Designing a minibinder against an Oceanospirillaceae proteophosphoglycan

This site posed a problem of mixed chemistry. Its helices, strands and loops presented aliphatic, aromatic and proline side chains, with charged groups among them. A binder had to cover the nonpolar surface without stranding those charges away from water.

The target was a proteophosphoglycan, possibly a single domain of it: MATRALMDLSNLQQQIGLQATAKQPPLEQWQPELSGDIDIEIHSDGGWWHQGSAFERQDLVRLFASILRREGDEYFLVTPVEKWRIQVEDRPFVVTLIEADADGIEFVTNVGDSGRIGPEHPLRLSYRQGEAEPLPEVLIRHDLWARLSRNAFYELVEHAVEIDGQWRILSDGESFALVVAE

The starting design was a 73-residue helical minibinder: MELSEEAKEILREFAEEYVKAESDEEREKLIKETLEKLKELAEKYSEYTDGGGYEELQQALGYVEAIAELRRR

Predicted starting complex, target first:
């Protein structure tokens, strides 16, 4: 019979041990073999779809979001024993709420992640396929990024400042370009 | 023993048996049994105020639930 080396006990024990002794992002430590492709799509509005039908349960969306891993330009759902490739139209998450205070800008995503734009969650510009102008995105975790919903984008823009002819976001002691300089 | 050690042992045992499983029926049975063990552990732990490892237990439960959902697809 075929080998079991890639999902053996040492890999699982490593994952469990790290969780038991420290706060860890456990998904990076699993290395199961690719199990295949599954017809799950994450659309640009943050919606999850299976075989053309939208997920209706938010708890299922949050469950699958919690095991999502990005490798280059590909996305996978990863457990200790299985790894399934999925499709992501643009980015897997969407910032749905923006709230500013004296020290910076807080965000919340459609899957419940939250944080403050800054060194741990930088904002950058990137191109969406087929678009001529880059759009902002925020790092959520482990090379998984979020776009902003229309309302969140407008809220973000209300807090932009112009410095030397360039619109920027100031948050948590950092400065981020909101548009490409001409 | 610590809650994290019990959850870790349950997940380790699951993975060992999952690899050995020869049929989808056997894998489904393992998933169901493992979910029951983890849920019973979670119920037991909910009465403790200072026990470590609750996050690890919830994560182990999430992994097995995700496997179950992926197989339905």

All structures and outcomes here were computed, with effects judged by comparing predicted interfaces, and none was measured. The binder initially engaged the target through its first and third helices and its terminal residue. Each round mutated the best design so far, called the template, and was compared with it.

Round 1 tested R73E, which was predicted to weaken binding greatly. The binder's terminal arginine had lain against target I38 and H50, hydrogen-bonding to the histidine. With glutamate, the complex could not be modelled reliably. A shorter, acidic side chain probably suited this largely nonpolar spot poorly.

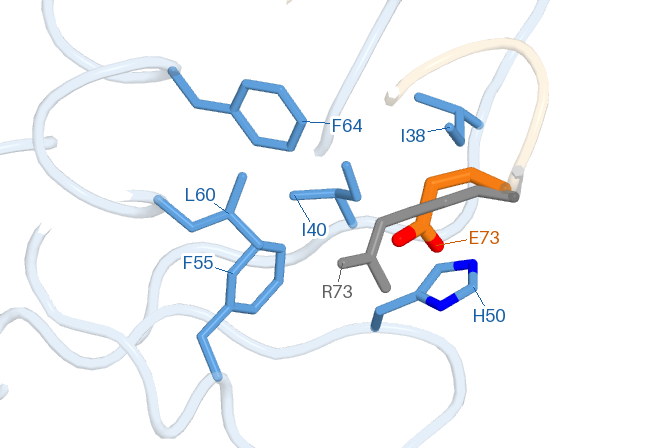
R73E near target I38, H50 and F64, with the old side chain gray, the new one orange and target residues blue. Each close-up shows one of several predicted models, with close polar atoms joined by dashes; the text goes by what most predictions agree on, which may be fewer bonds.

In round 2, E16P/L70V ranked far worse. Binder E16 had made no lasting target contact, whereas L70 had rested on target F64 and W84. No dependable binding geometry emerged. Proline could have disrupted the first helix, or valine could have fallen short of the aromatic rings.

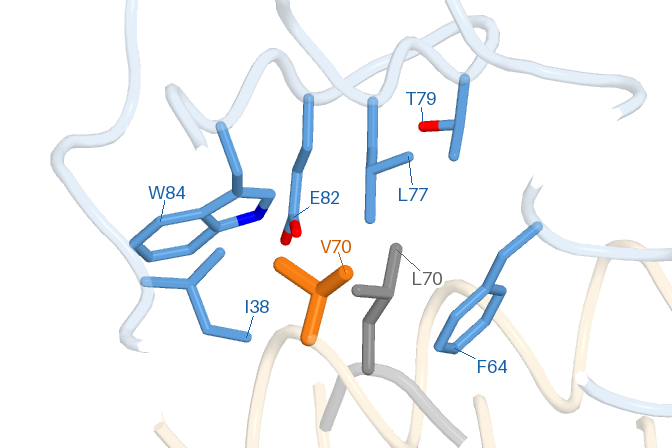
L70V beside target F64 and W84.

Round 3 introduced A15V, and the design was predicted to bind worse. The first-helix alanine had only grazed target V81, while valine reached target W30 and P80. However, the binder moved, gaining some contacts but losing its Y18 hydrogen bond to target E82 and its I67 contact with target V81. The added bulk may have displaced more useful interactions.

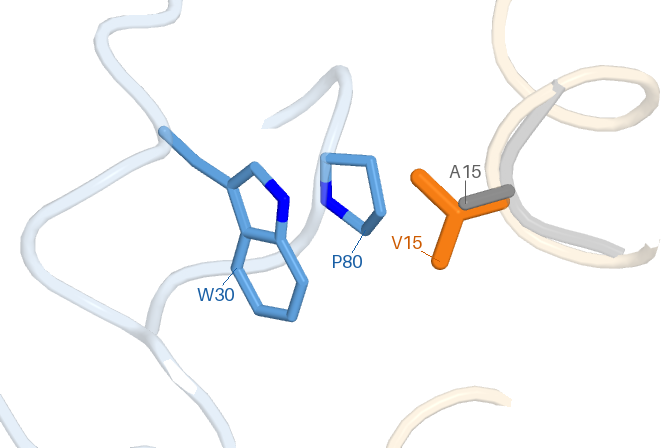
A15V with target W30 and P80.

Y63F/R73N, in round 4, was predicted to be very harmful. Binder Y63, on the third helix, had nestled against target L27, I67 and P80. The variant lacked both its hydroxyl and the long arginine that reached target I38 and H50. Its placement was uncertain, and neither mutation could be singled out.

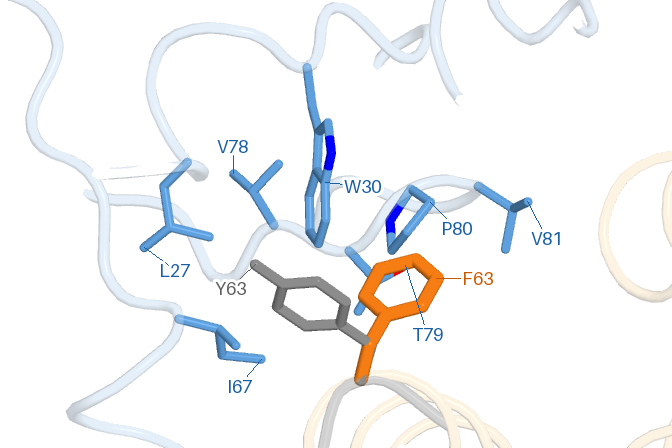
Y63F among target L27, W30, I67 and P80.

Round 5 paired R12Q/Q59K and ranked worse. Binder position 12 made no consistent contact before or after, and position 59 lost a faint touch on target P26. The binder shifted, drawing Y18 and V19 toward target P80 while Y63 lost it and the hydrogen bond to target E82 broke. The contacts did not reveal which mutation caused this.

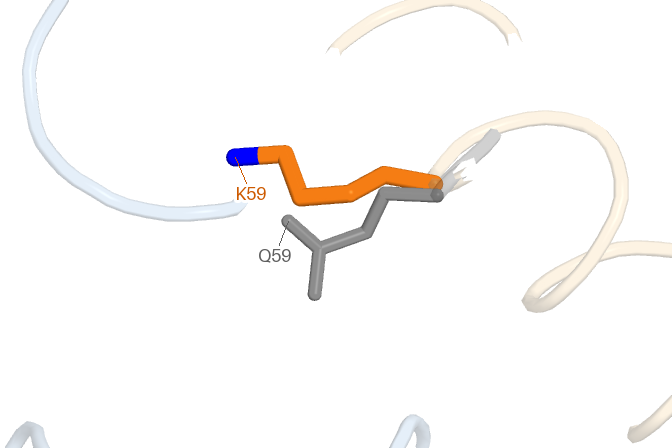
Q59K, with no target residue close enough to be drawn.

In round 6, Y63I/E69L was predicted to weaken binding severely. The mutations removed the binder's ring against target L27, I67 and P80 and its glutamate lying along target L60 and F64. Both replacements were hydrophobic, yet no credible docked arrangement resulted, suggesting that shape or charge also mattered.

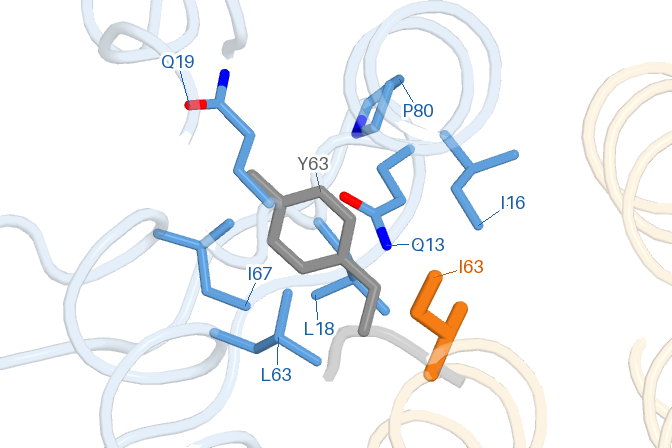
Y63I near target L63, I67 and P80.

Round 7 tried I67V, which was predicted to strengthen binding. Like the isoleucine, this third-helix valine touched target T79 and V81, but the binder resettled and its E65 reached target L63. Removing one carbon may have let the helix sit more comfortably. This design became the template.

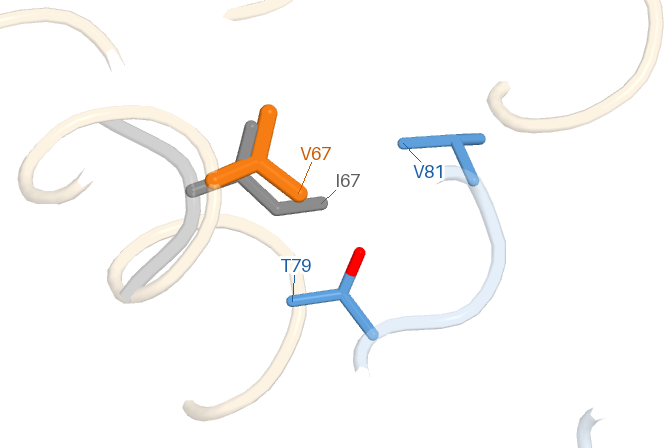
I67V against target T79 and V81.

Y18D/E69K ranked far worse in round 8. In the template, binder Y18 covered target V81, and E69 formed a salt bridge with target R57 while lying along L60 and F64. The variant could not be placed with confidence. Lysine facing arginine was one plausible cause, and aspartate beside a nonpolar valine was another.

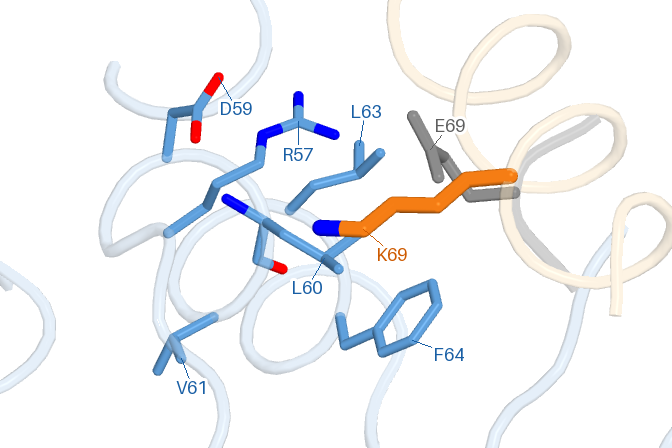
E69K near target R57, L60 and F64.

With Q58M/R73L, round 9 was predicted to bind better. On the third helix, position 58 traded target Q19 for L12, a natural partner for methionine. Leucine at 73 retained target I38 and H50 and added F64, and the binder's adjustment brought its L70 against target E82. Both mutations put nonpolar side chains on nonpolar surface, so either could have helped. Both joined I67V in the template.

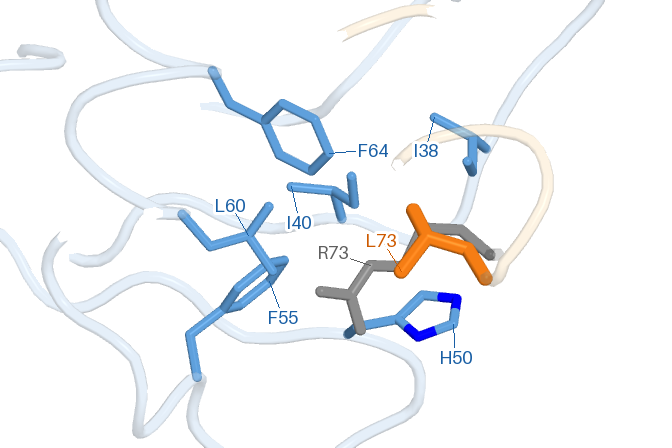
R73L among target I38, H50 and F64.

Round 10 combined Q59M/G62Q and ranked about the same. Methionine lay on target P25 as glutamine had. Binder G62 had scarcely reached target L63, whereas glutamine rested on it and hydrogen-bonded to target Q19. That bond may only have replaced bonds to water, and the template was kept.

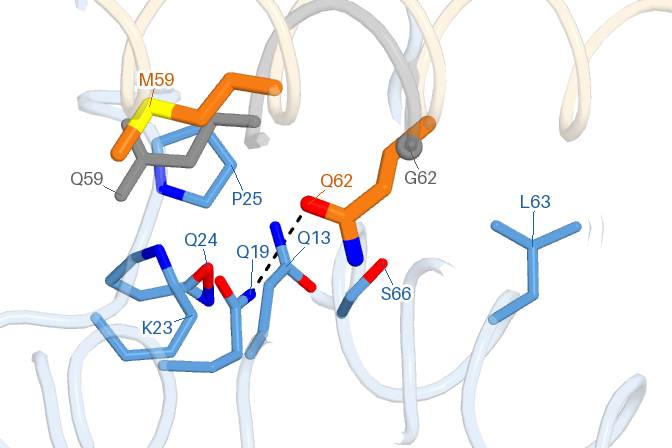
Q59M/G62Q with target Q19, P25 and L63.

In round 11, V67L/L73D was predicted to be strongly harmful. Leucine at 67 added target E82 to T79 and V81, while aspartate at 73 lost target I38 and F64, keeping only H50. The shifted binder gained polar bonds to target E82, but its L11 lost target W30 and its Y63 lost target T79. Crowding at 67 or charge at 73 could have been responsible.

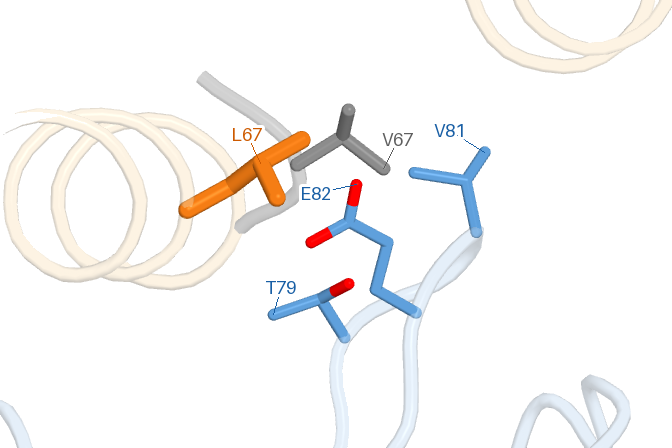
V67L beside target T79, V81 and E82.

Round 12 tested Y18V, which was predicted to bind much worse. Valine still touched target V81, and binder V19 joined it as the binder moved. The contacts alone did not explain the drop, though tyrosine's broad ring probably covered this loop better.

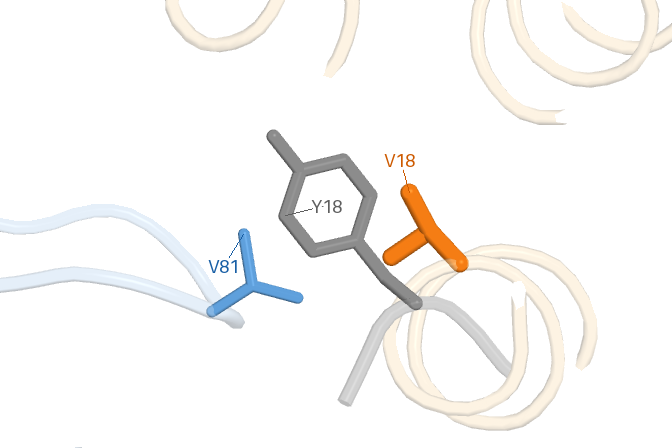
Y18V next to target V81.

E47D, in round 13, was predicted to be harmless. Neither acid at this second-helix position made a sustained target contact, so the shortening apparently mattered little despite a shift in the binder's placement. It was not kept.

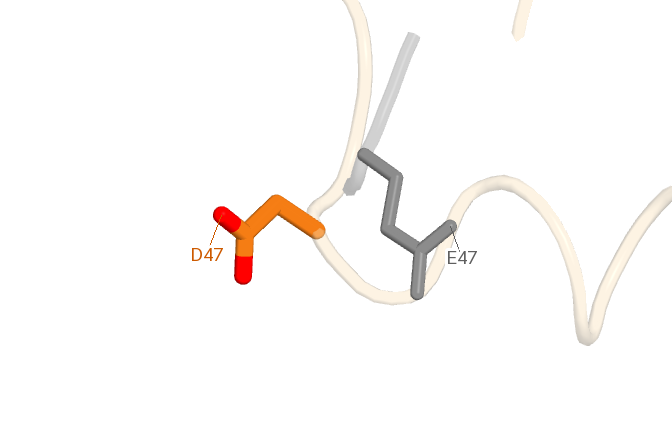
E47D, with no target residue within drawing range.

Round 14 introduced E56D and left the ranking essentially unchanged. The third-helix glutamate had touched target P26, and the shorter aspartate let go as the binder shifted. That contact appeared dispensable, and the template stayed.

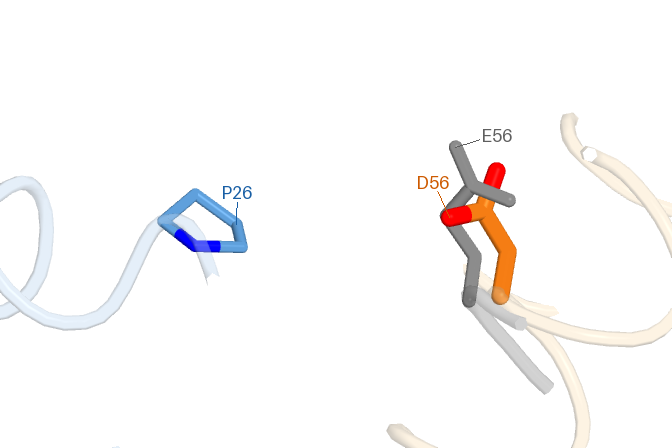
E56D near target P26.

In round 15, E43D/E65R was predicted to have little effect on binding. Binder position 43 lost target R4 and L6. Arginine at 65 exchanged target L9 for L63, a hydrogen bond to Q13 and a salt bridge with D59, but it also approached the target's positively charged R57. Gains and costs may have cancelled, and neither mutation was retained.

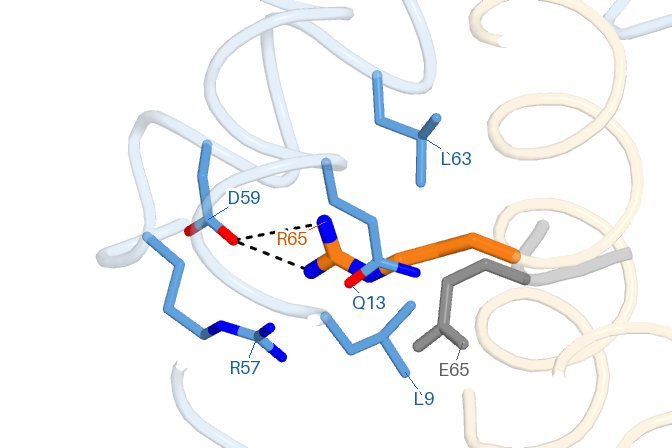
E65R among target L9, Q13, R57, D59 and L63.

Round 16 tested L11E, which was predicted to weaken binding sharply. This first-helix leucine had fitted against target L27, W30 and P80, whereas glutamate merely brushed W30. The binder moved, and its Y63 and L70 lost target T79 and E82, respectively. The hydrophobic patch probably could not accommodate a carboxylate.

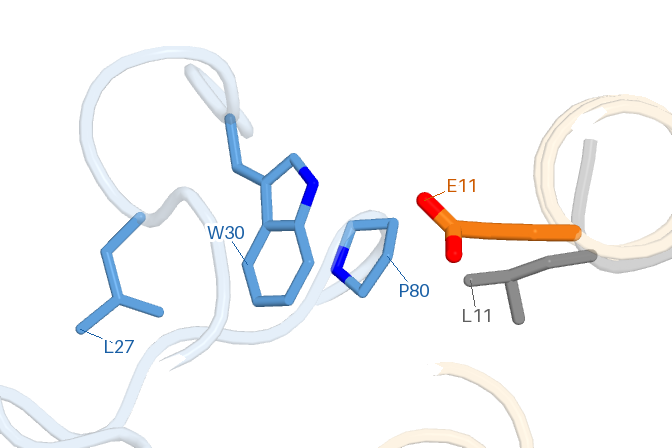
L11E facing target L27, W30 and P80.

E43D/L73R ranked worse in round 17. Position 43 again lost target R4 and L6, and arginine kept target I38 and H50 but lost F64. The shifted binder regained its Y18 hydrogen bond to target E82, while Y63 and L70 each lost a contact. Since E43D had been tolerated alongside E65R, losing the leucine was the likelier cause, although it was not isolated.

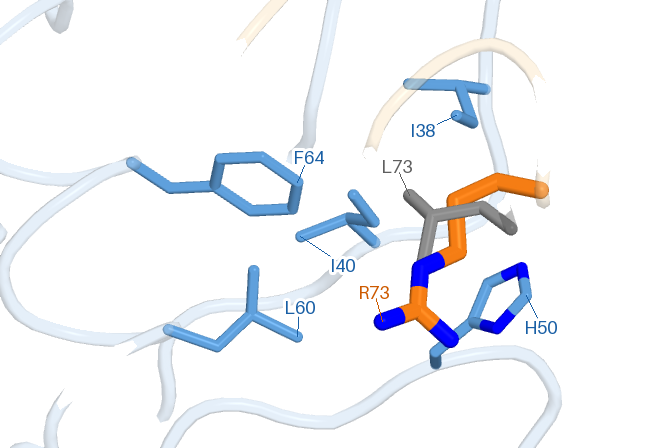
L73R near target I38, H50 and F64.

The best design was the template from round 9, carrying Q58M/I67V/R73L. It ranked far better than the starting design and had a confidently predicted interface: MELSEEAKEILREFAEEYVKAESDEEREKLIKETLEKLKELAEKYSEYTDGGGYEELMQALGYVEAVAELRRL

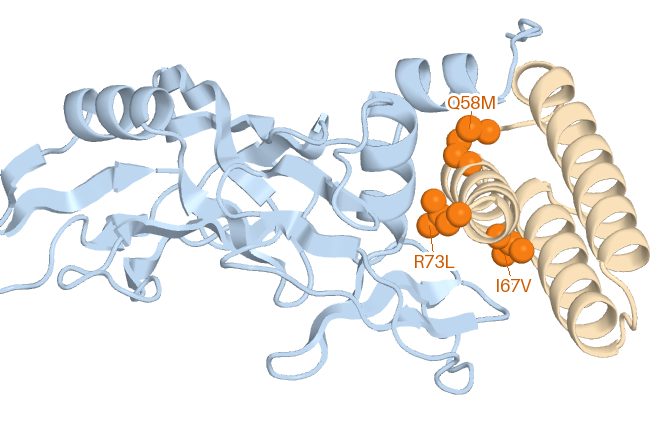
The final complex, with the target pale blue, the binder pale orange and side chains that differ from the start as orange spheres.

For this target, the predictions favored closely fitted nonpolar side chains. The clearest evidence came from single mutations: binder position 11 favored leucine against target L27, W30 and P80, position 18 the large tyrosine over target V81, and position 67 a compact valine against target T79 and V81. Position 15 did better with alanine than valine.

Paired mutations gave less certain support to leucine at 73 against target I38, H50 and F64, and to methionine at 58 against target L12. They also argued for retaining binder Y63 against the target's L27 and P80 patch, L70 against target F64 and W84, and E69 opposite target R57.

The predictions disfavored acids at binder positions 11 and 73, a small side chain at 18, extra bulk at 15 or 67, and possibly a positive charge at 69. Positions 47 and 56 tolerated a shorter acid. Added polar bonds did not reliably improve the ranking, and designs tended to fare better when the hydrophobic side chains stayed well seated.